Researcher: The target is an insect acylphosphatase, from Neoptera, and the binder is a nanobody. What site does it recognise?

Target sequence: MGIPDIRHLISVEFEVFGHVQGCYFTKYTRDLCKKAGITGWVKNSKQGTIVGKMQGPKEEVDKMIDWLSTKGSPGCQIEKCDLRNMGTLNRLDYKTFDIRF

Starting nanobody: QVQLQESGGGLVQAGGSLRLSCAASGRTSSLKSMGWFRKAPGKEREFVAAISLKNGSTYYADSVKGRFAFSRDNAKNTVYLQMNSLKPEDTAVYYCVASPHSLYYLIVEELPDYWGQGTQVTVSS

Backbone model:
Amino acid sequence: MGIPDIRHLISVEFEVFGHVQGCYFTKYTRDLCKKAGITGWVKNSKQGTIVGKMQGPKEEVDKMIDWLSTKGSPGCQIEKCDLRNMGTLNRLDYKTFDIRF
Amino acid sequence: QVQLQESGGGLVQAGGSLRLSCAASGRTSSLKSMGWFRKAPGKEREFVAAISLKNGSTYYADSVKGRFAFSRDNAKNTVYLQMNSLKPEDTAVYYCVASPHSLYYLIVEELPDYWGQGTQVTVSS
């Protein structure tokens, strides 16, 4: 019997809806992702949402999805979080986690 | 140990809308995700949409993004799929699915633990 492989790398894109801009959401996302070893990017969209892409260990990405969906930065109001383009990776496509403009 | 009952299917003209419902009963406290697959004649079964029961995050197949939307009634263990701007290519039997695992399991592994009986959606031109 083998140990479950908990080190699967996954990639996912996200869009967070609500009153989520103007409350440092992208800065909190970057800082949390960096601490968790998640690479990718996040930005404020022209539609008033927070959009981005995360790549990293499945467990850490799952924790970030929880945060993006339910908590967010102080003072934000999250209505929903949509995910897309989820899949597995053999290696990360990004060196770090950056805020894009 | 979990039963899924779909409803809301039917016949609709292209451009129209339908709302599918899926009620979960039985040992539902173990469920972490629910969603929909569909099967059209001559095609393989395909993933349509999923929602996390833990955090409410949603995932839609590219072919339905922007047209289909989840909602749920927490008091009833029921999820809803609003299907707008329906096209003939959406014609299929729609199956509610559920898993005690995260969205990853439904989306990437495509291995739902529980399946409903299916409801027919027919979109005429």

Modeller: The site combines the target's strand residues I10 and C81 to T88 with a helix face running from K58 to T70. The nanobody meets it mainly through CDR2 and CDR3. Numbering is sequential along each chain, not by an antibody scheme. All structures and binding outcomes here are predictions, untested by experiment.

Researcher: What does S57->G in CDR2 do?

Modeller: It is expected to hurt badly. Serine rests against target L83, whereas the glycine variant has no reliable binding pose. Losing that contact and loosening the backbone may both contribute.

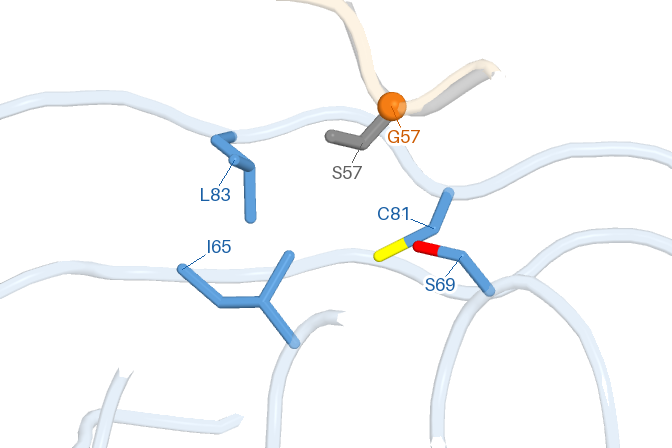
S57->G, with the old side chain gray, the new residue orange, and target I65, S69, C81 and L83 blue. In every panel, a dashed line is a polar contact in that particular model; the discussion ignores those that don't recur across predictions.

Researcher: And Y104->G in CDR3?

Modeller: That variant is predicted to bind far worse. The tyrosine spans target I10, K58, M86 and T88. Glycine has no side chain to cover this largely nonpolar patch, which probably explains why no convincing complex emerges.

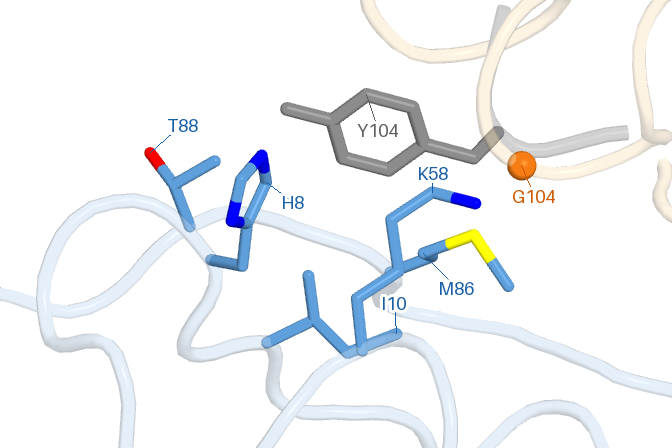
Y104->G beside target I10, K58, M86 and T88.

Researcher: How does S57->W fare?

Modeller: Predicted binding is much worse. With tryptophan replacing the serine against target L83, the nanobody's placement becomes uncertain. The ring may be too bulky, so together with glycine this suggests a need for a small side chain.

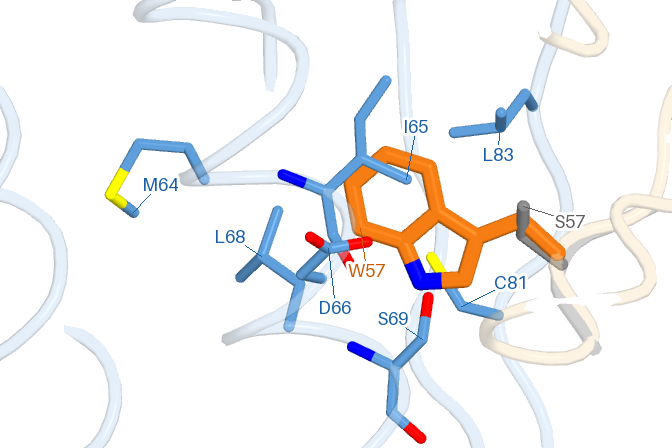
S57->W laid onto the earlier pose, among target I65, D66, S69, C81 and L83.

Researcher: What about T58->V in CDR2?

Modeller: It is expected to hurt. Both residues form backbone hydrogen bonds with target C81 and L83, but only threonine also bonds to target D82. Valine has a similar shape, so the missing hydroxyl is the likely cause. A new contact between binder Y59 and target N85 does not compensate.

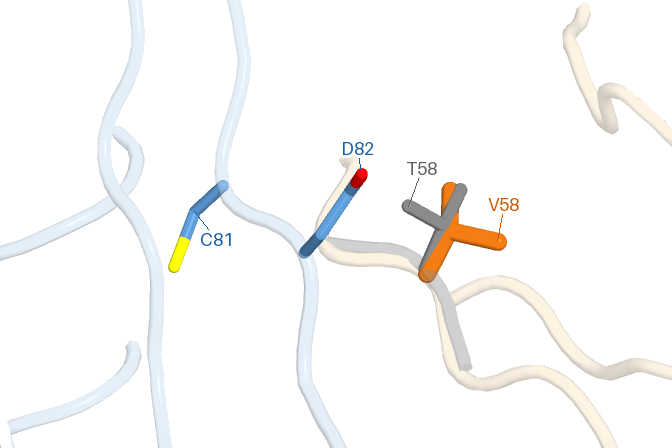
T58->V next to target C81 and D82.

Researcher: And Y59->D, one position along?

Modeller: This is predicted to bind far worse. Tyrosine lies across target L83, R84 and M86 and hydrogen-bonds to the backbone of N85 and M86. Aspartate yields no dependable pose, plausibly because a short, charged group cannot replace the ring's packing.

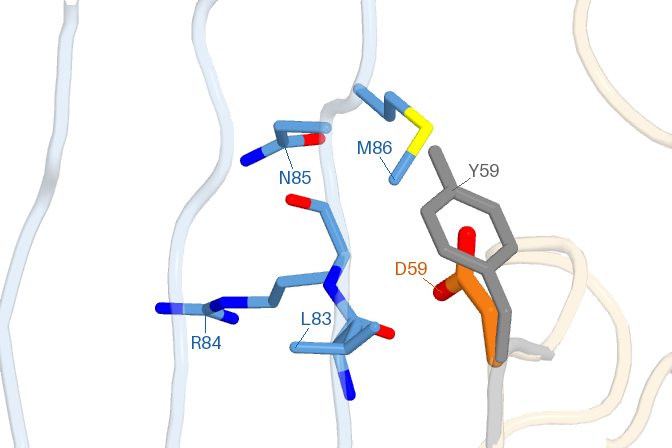
Y59->D superimposed on the earlier pose, along target L83 to M86.

Researcher: What happens with L103->A in CDR3?

Modeller: It is expected to hurt severely. Leucine only grazes target L83, yet with alanine the complex is no longer well defined. The contacts don't explain this; perhaps leucine supports the loop's shape.

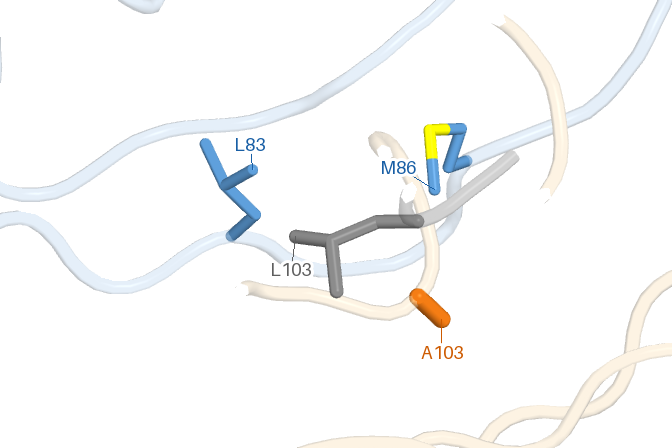
L103->A near target L83 and M86.

Researcher: How about Y59->F?

Modeller: The variant is predicted to bind worse. Phenylalanine keeps a ring against the target strand, touching L83 through M86, but loses the hydrogen bonds to the N85 and M86 backbone. Tyrosine's hydroxyl therefore appears to add something that packing alone cannot supply.

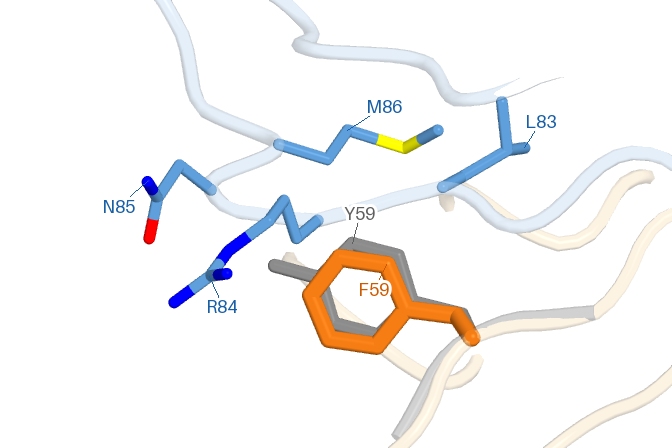
Y59->F alongside target L83, R84, N85 and M86.

Researcher: What does I107->E in CDR3 do?

Modeller: Much worse binding is predicted. Isoleucine sits against target M86, while glutamate leaves the nanobody without a credible pose. A carboxylate is probably a poor partner for that nonpolar methionine.

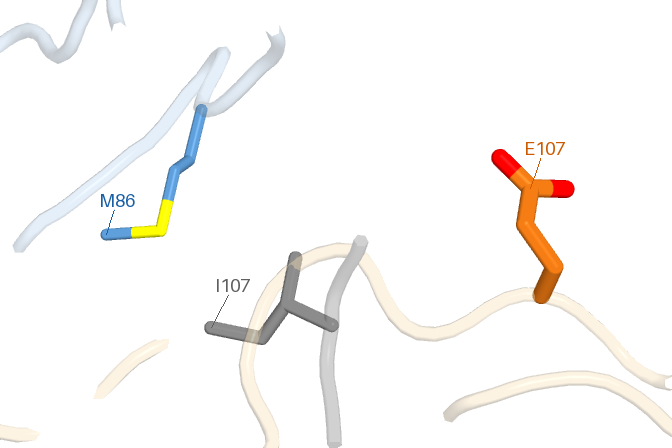
I107->E laid onto the earlier pose, by target M86.

Researcher: And N55->Y in CDR2?

Modeller: That is expected to hurt greatly. Asparagine hydrogen-bonds to target D66 and nestles against D66 and S69 on the helix. The tyrosine variant cannot be placed reliably, perhaps because its large ring cannot reproduce this compact polar fit.

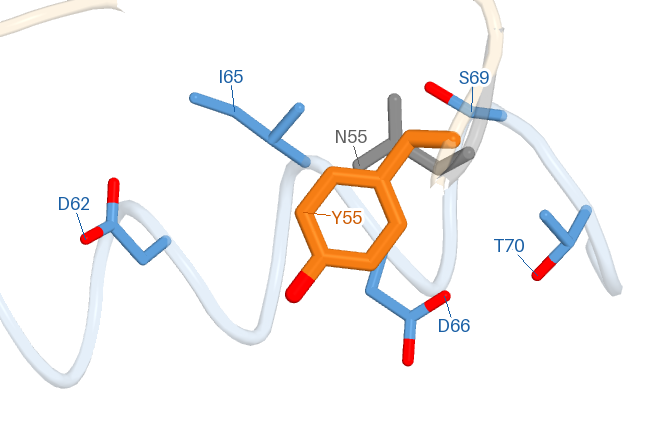
N55->Y with target D62, I65, D66, S69 and T70.

Researcher: What about its neighbour, K54->N?

Modeller: Predicted binding is about the same, so the starting design remains the current lead. Lysine forms a salt bridge with target D66, and asparagine makes no lasting target contact. The lysine's bridge thus seems dispensable.

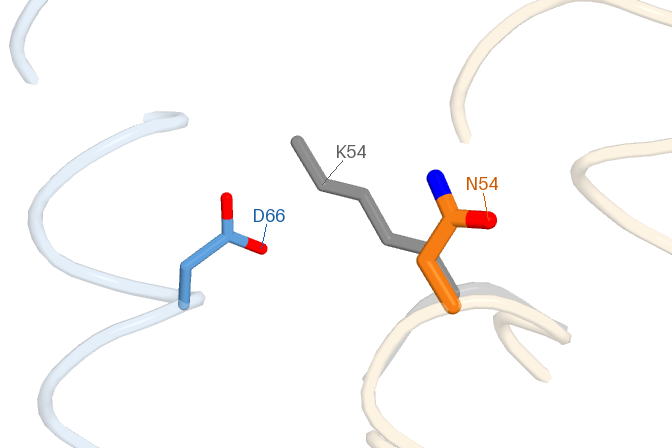
K54->N near target D66.

Researcher: And K54->R?

Modeller: This substitution is expected to help, and the variant becomes the current lead. Arginine keeps the same packing and salt bridge with target D66, so the contacts alone don't explain the gain. Its broad guanidinium group may pair with the carboxylate more favourably than lysine's amine does.

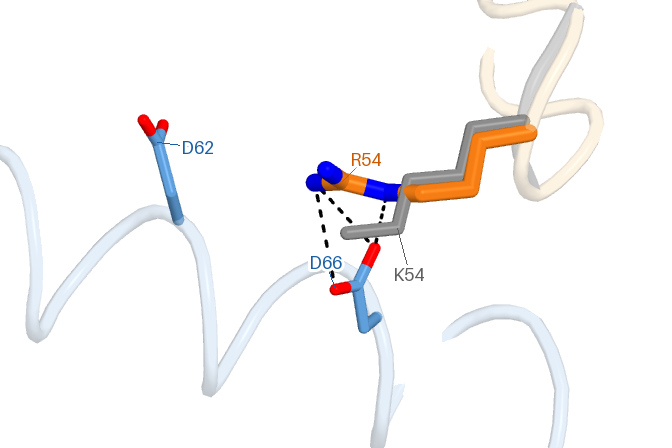
K54->R beside target D62 and D66.

Researcher: With R54 carried forward, what does Y59->S do?

Modeller: It is predicted to bind far worse than the current lead. No trustworthy pose remains, and serine is presumably too short to match tyrosine's coverage of target L83, R84 and M86 or its backbone hydrogen bonds.

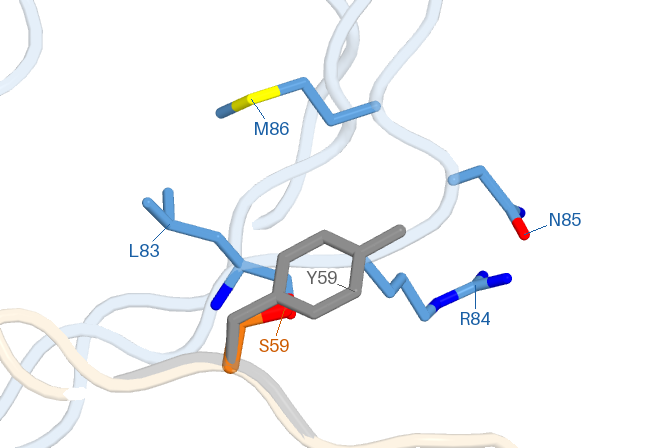
Y59->S overlaid on the earlier pose, along target L83 to M86.

Researcher: How does Y105->T in CDR3 fare?

Modeller: It is predicted to bind better, and T105 joins R54 in the current lead. Tyrosine leans on target K58. Threonine has no persistent target contact, but binder S102 gains a hydrogen bond to K58. Removing the ring may give that polar pair room to meet.

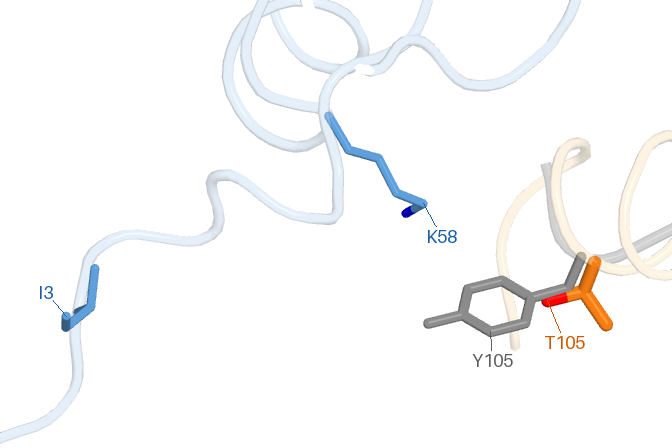
Y105->T with target I3 and K58.

Researcher: On that background, what about N55->L?

Modeller: It is expected to hurt substantially. Leucine is close to asparagine in size, but its side chain cannot hydrogen-bond to target D66, and the binding pose becomes uncertain. This suggests that polarity matters here.

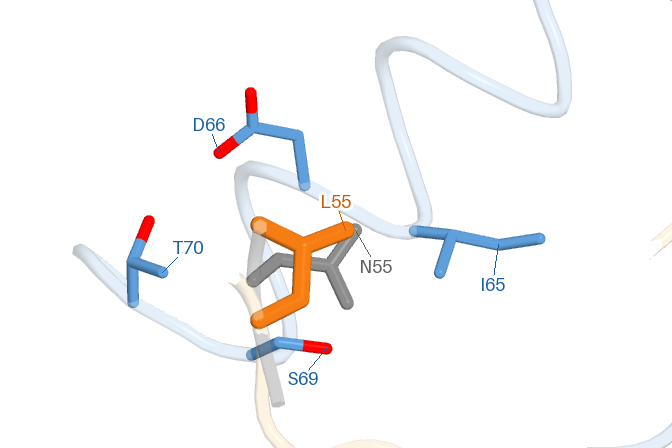
N55->L among target I65, D66, S69 and T70.

Researcher: And N55->G?

Modeller: Worse binding is predicted. Glycine loses the bond to target D66 and only brushes S69 and T70. Binder S57 gains contact with target C81, while binder S102 switches its hydrogen bond from target K58 to D62. Glycine may cost less than leucine or tyrosine because it puts no nonpolar bulk against this polar spot.

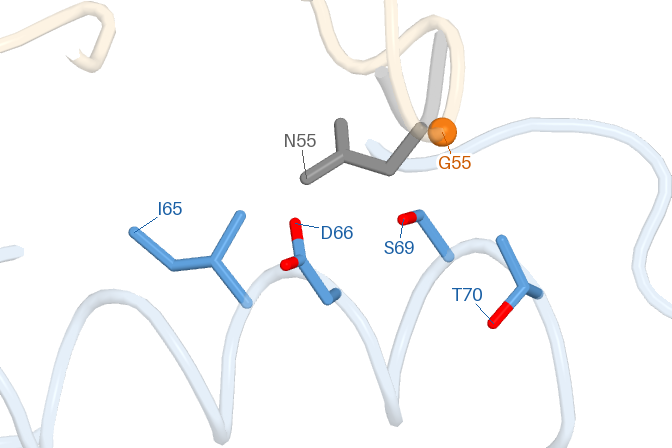
N55->G near target I65, D66, S69 and T70.

Researcher: What does Y59->S do now that T105 is present?

Modeller: It is again expected to hurt badly. Without tyrosine's packing and hydrogen bonds along target L83 to M86, there is still no convincing pose. The CDR3 substitution apparently cannot offset that loss.

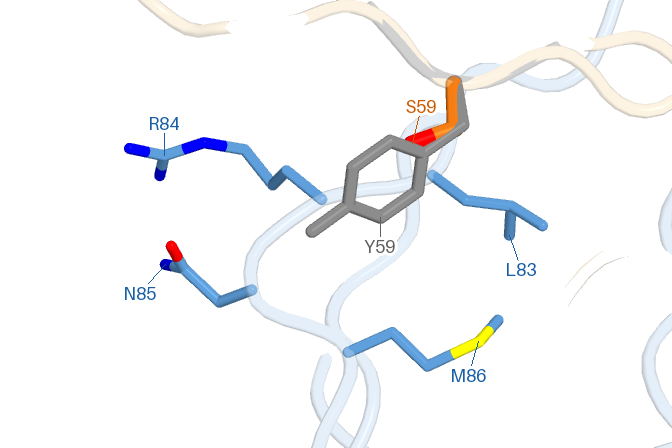
Y59->S laid onto the earlier pose, beside target L83, R84, N85 and M86.

Researcher: How about I107->L?

Modeller: That variant is predicted to bind far worse. Isoleucine contacts target M86, and leucine, although similarly hydrophobic, gives no reliable complex. Taken with glutamate, this suggests that isoleucine's particular branching matters as well as its nonpolar character.

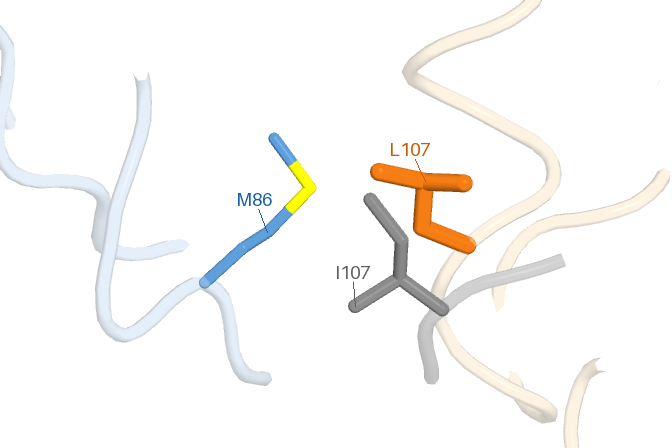
I107->L next to target M86.

Researcher: Which design is best overall?

Modeller: The one carrying K54->R/Y105->T. It is predicted to bind better than the starting nanobody, and its interface is modelled with confidence.

Final sequence: QVQLQESGGGLVQAGGSLRLSCAASGRTSSLKSMGWFRKAPGKEREFVAAISLRNGSTYYADSVKGRFAFSRDNAKNTVYLQMNSLKPEDTAVYYCVASPHSLYTLIVEELPDYWGQGTQVTVSS

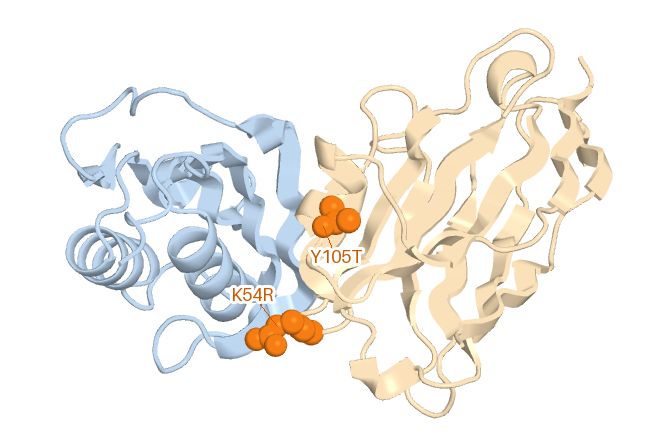
The whole final complex, with the target pale blue, the binder pale orange and the side chains from K54->R/Y105->T as orange spheres.

Researcher: What does this target want from a binder?

Modeller: Along the target strand, the predictions favor a CDR2 that pairs backbone to backbone, with threonine at 58 also bonding to target D82. They favor a small serine at 57 and tyrosine at 59, for both its ring and its hydroxyl. In CDR3, they favor Y104 and I107 over the patch around target M86, with L103 retained. Binder V108 also touches that methionine, and framework K65 forms a salt bridge with target D82, but no variant tests either.

At the target helix, the preference is for arginine at binder position 54 and asparagine at 55, both engaging target D66. Threonine is preferred to tyrosine at 105, possibly because it lets binder S102 reach target K58.

The predictions argue against large rings at binder positions 55 and 57, leucine at 55, acidic residues at 59 and 107, and trimming 55, 57, 59, 103 or 104. Even similar-looking replacements at 58, 59 and 107 are expected to weaken binding.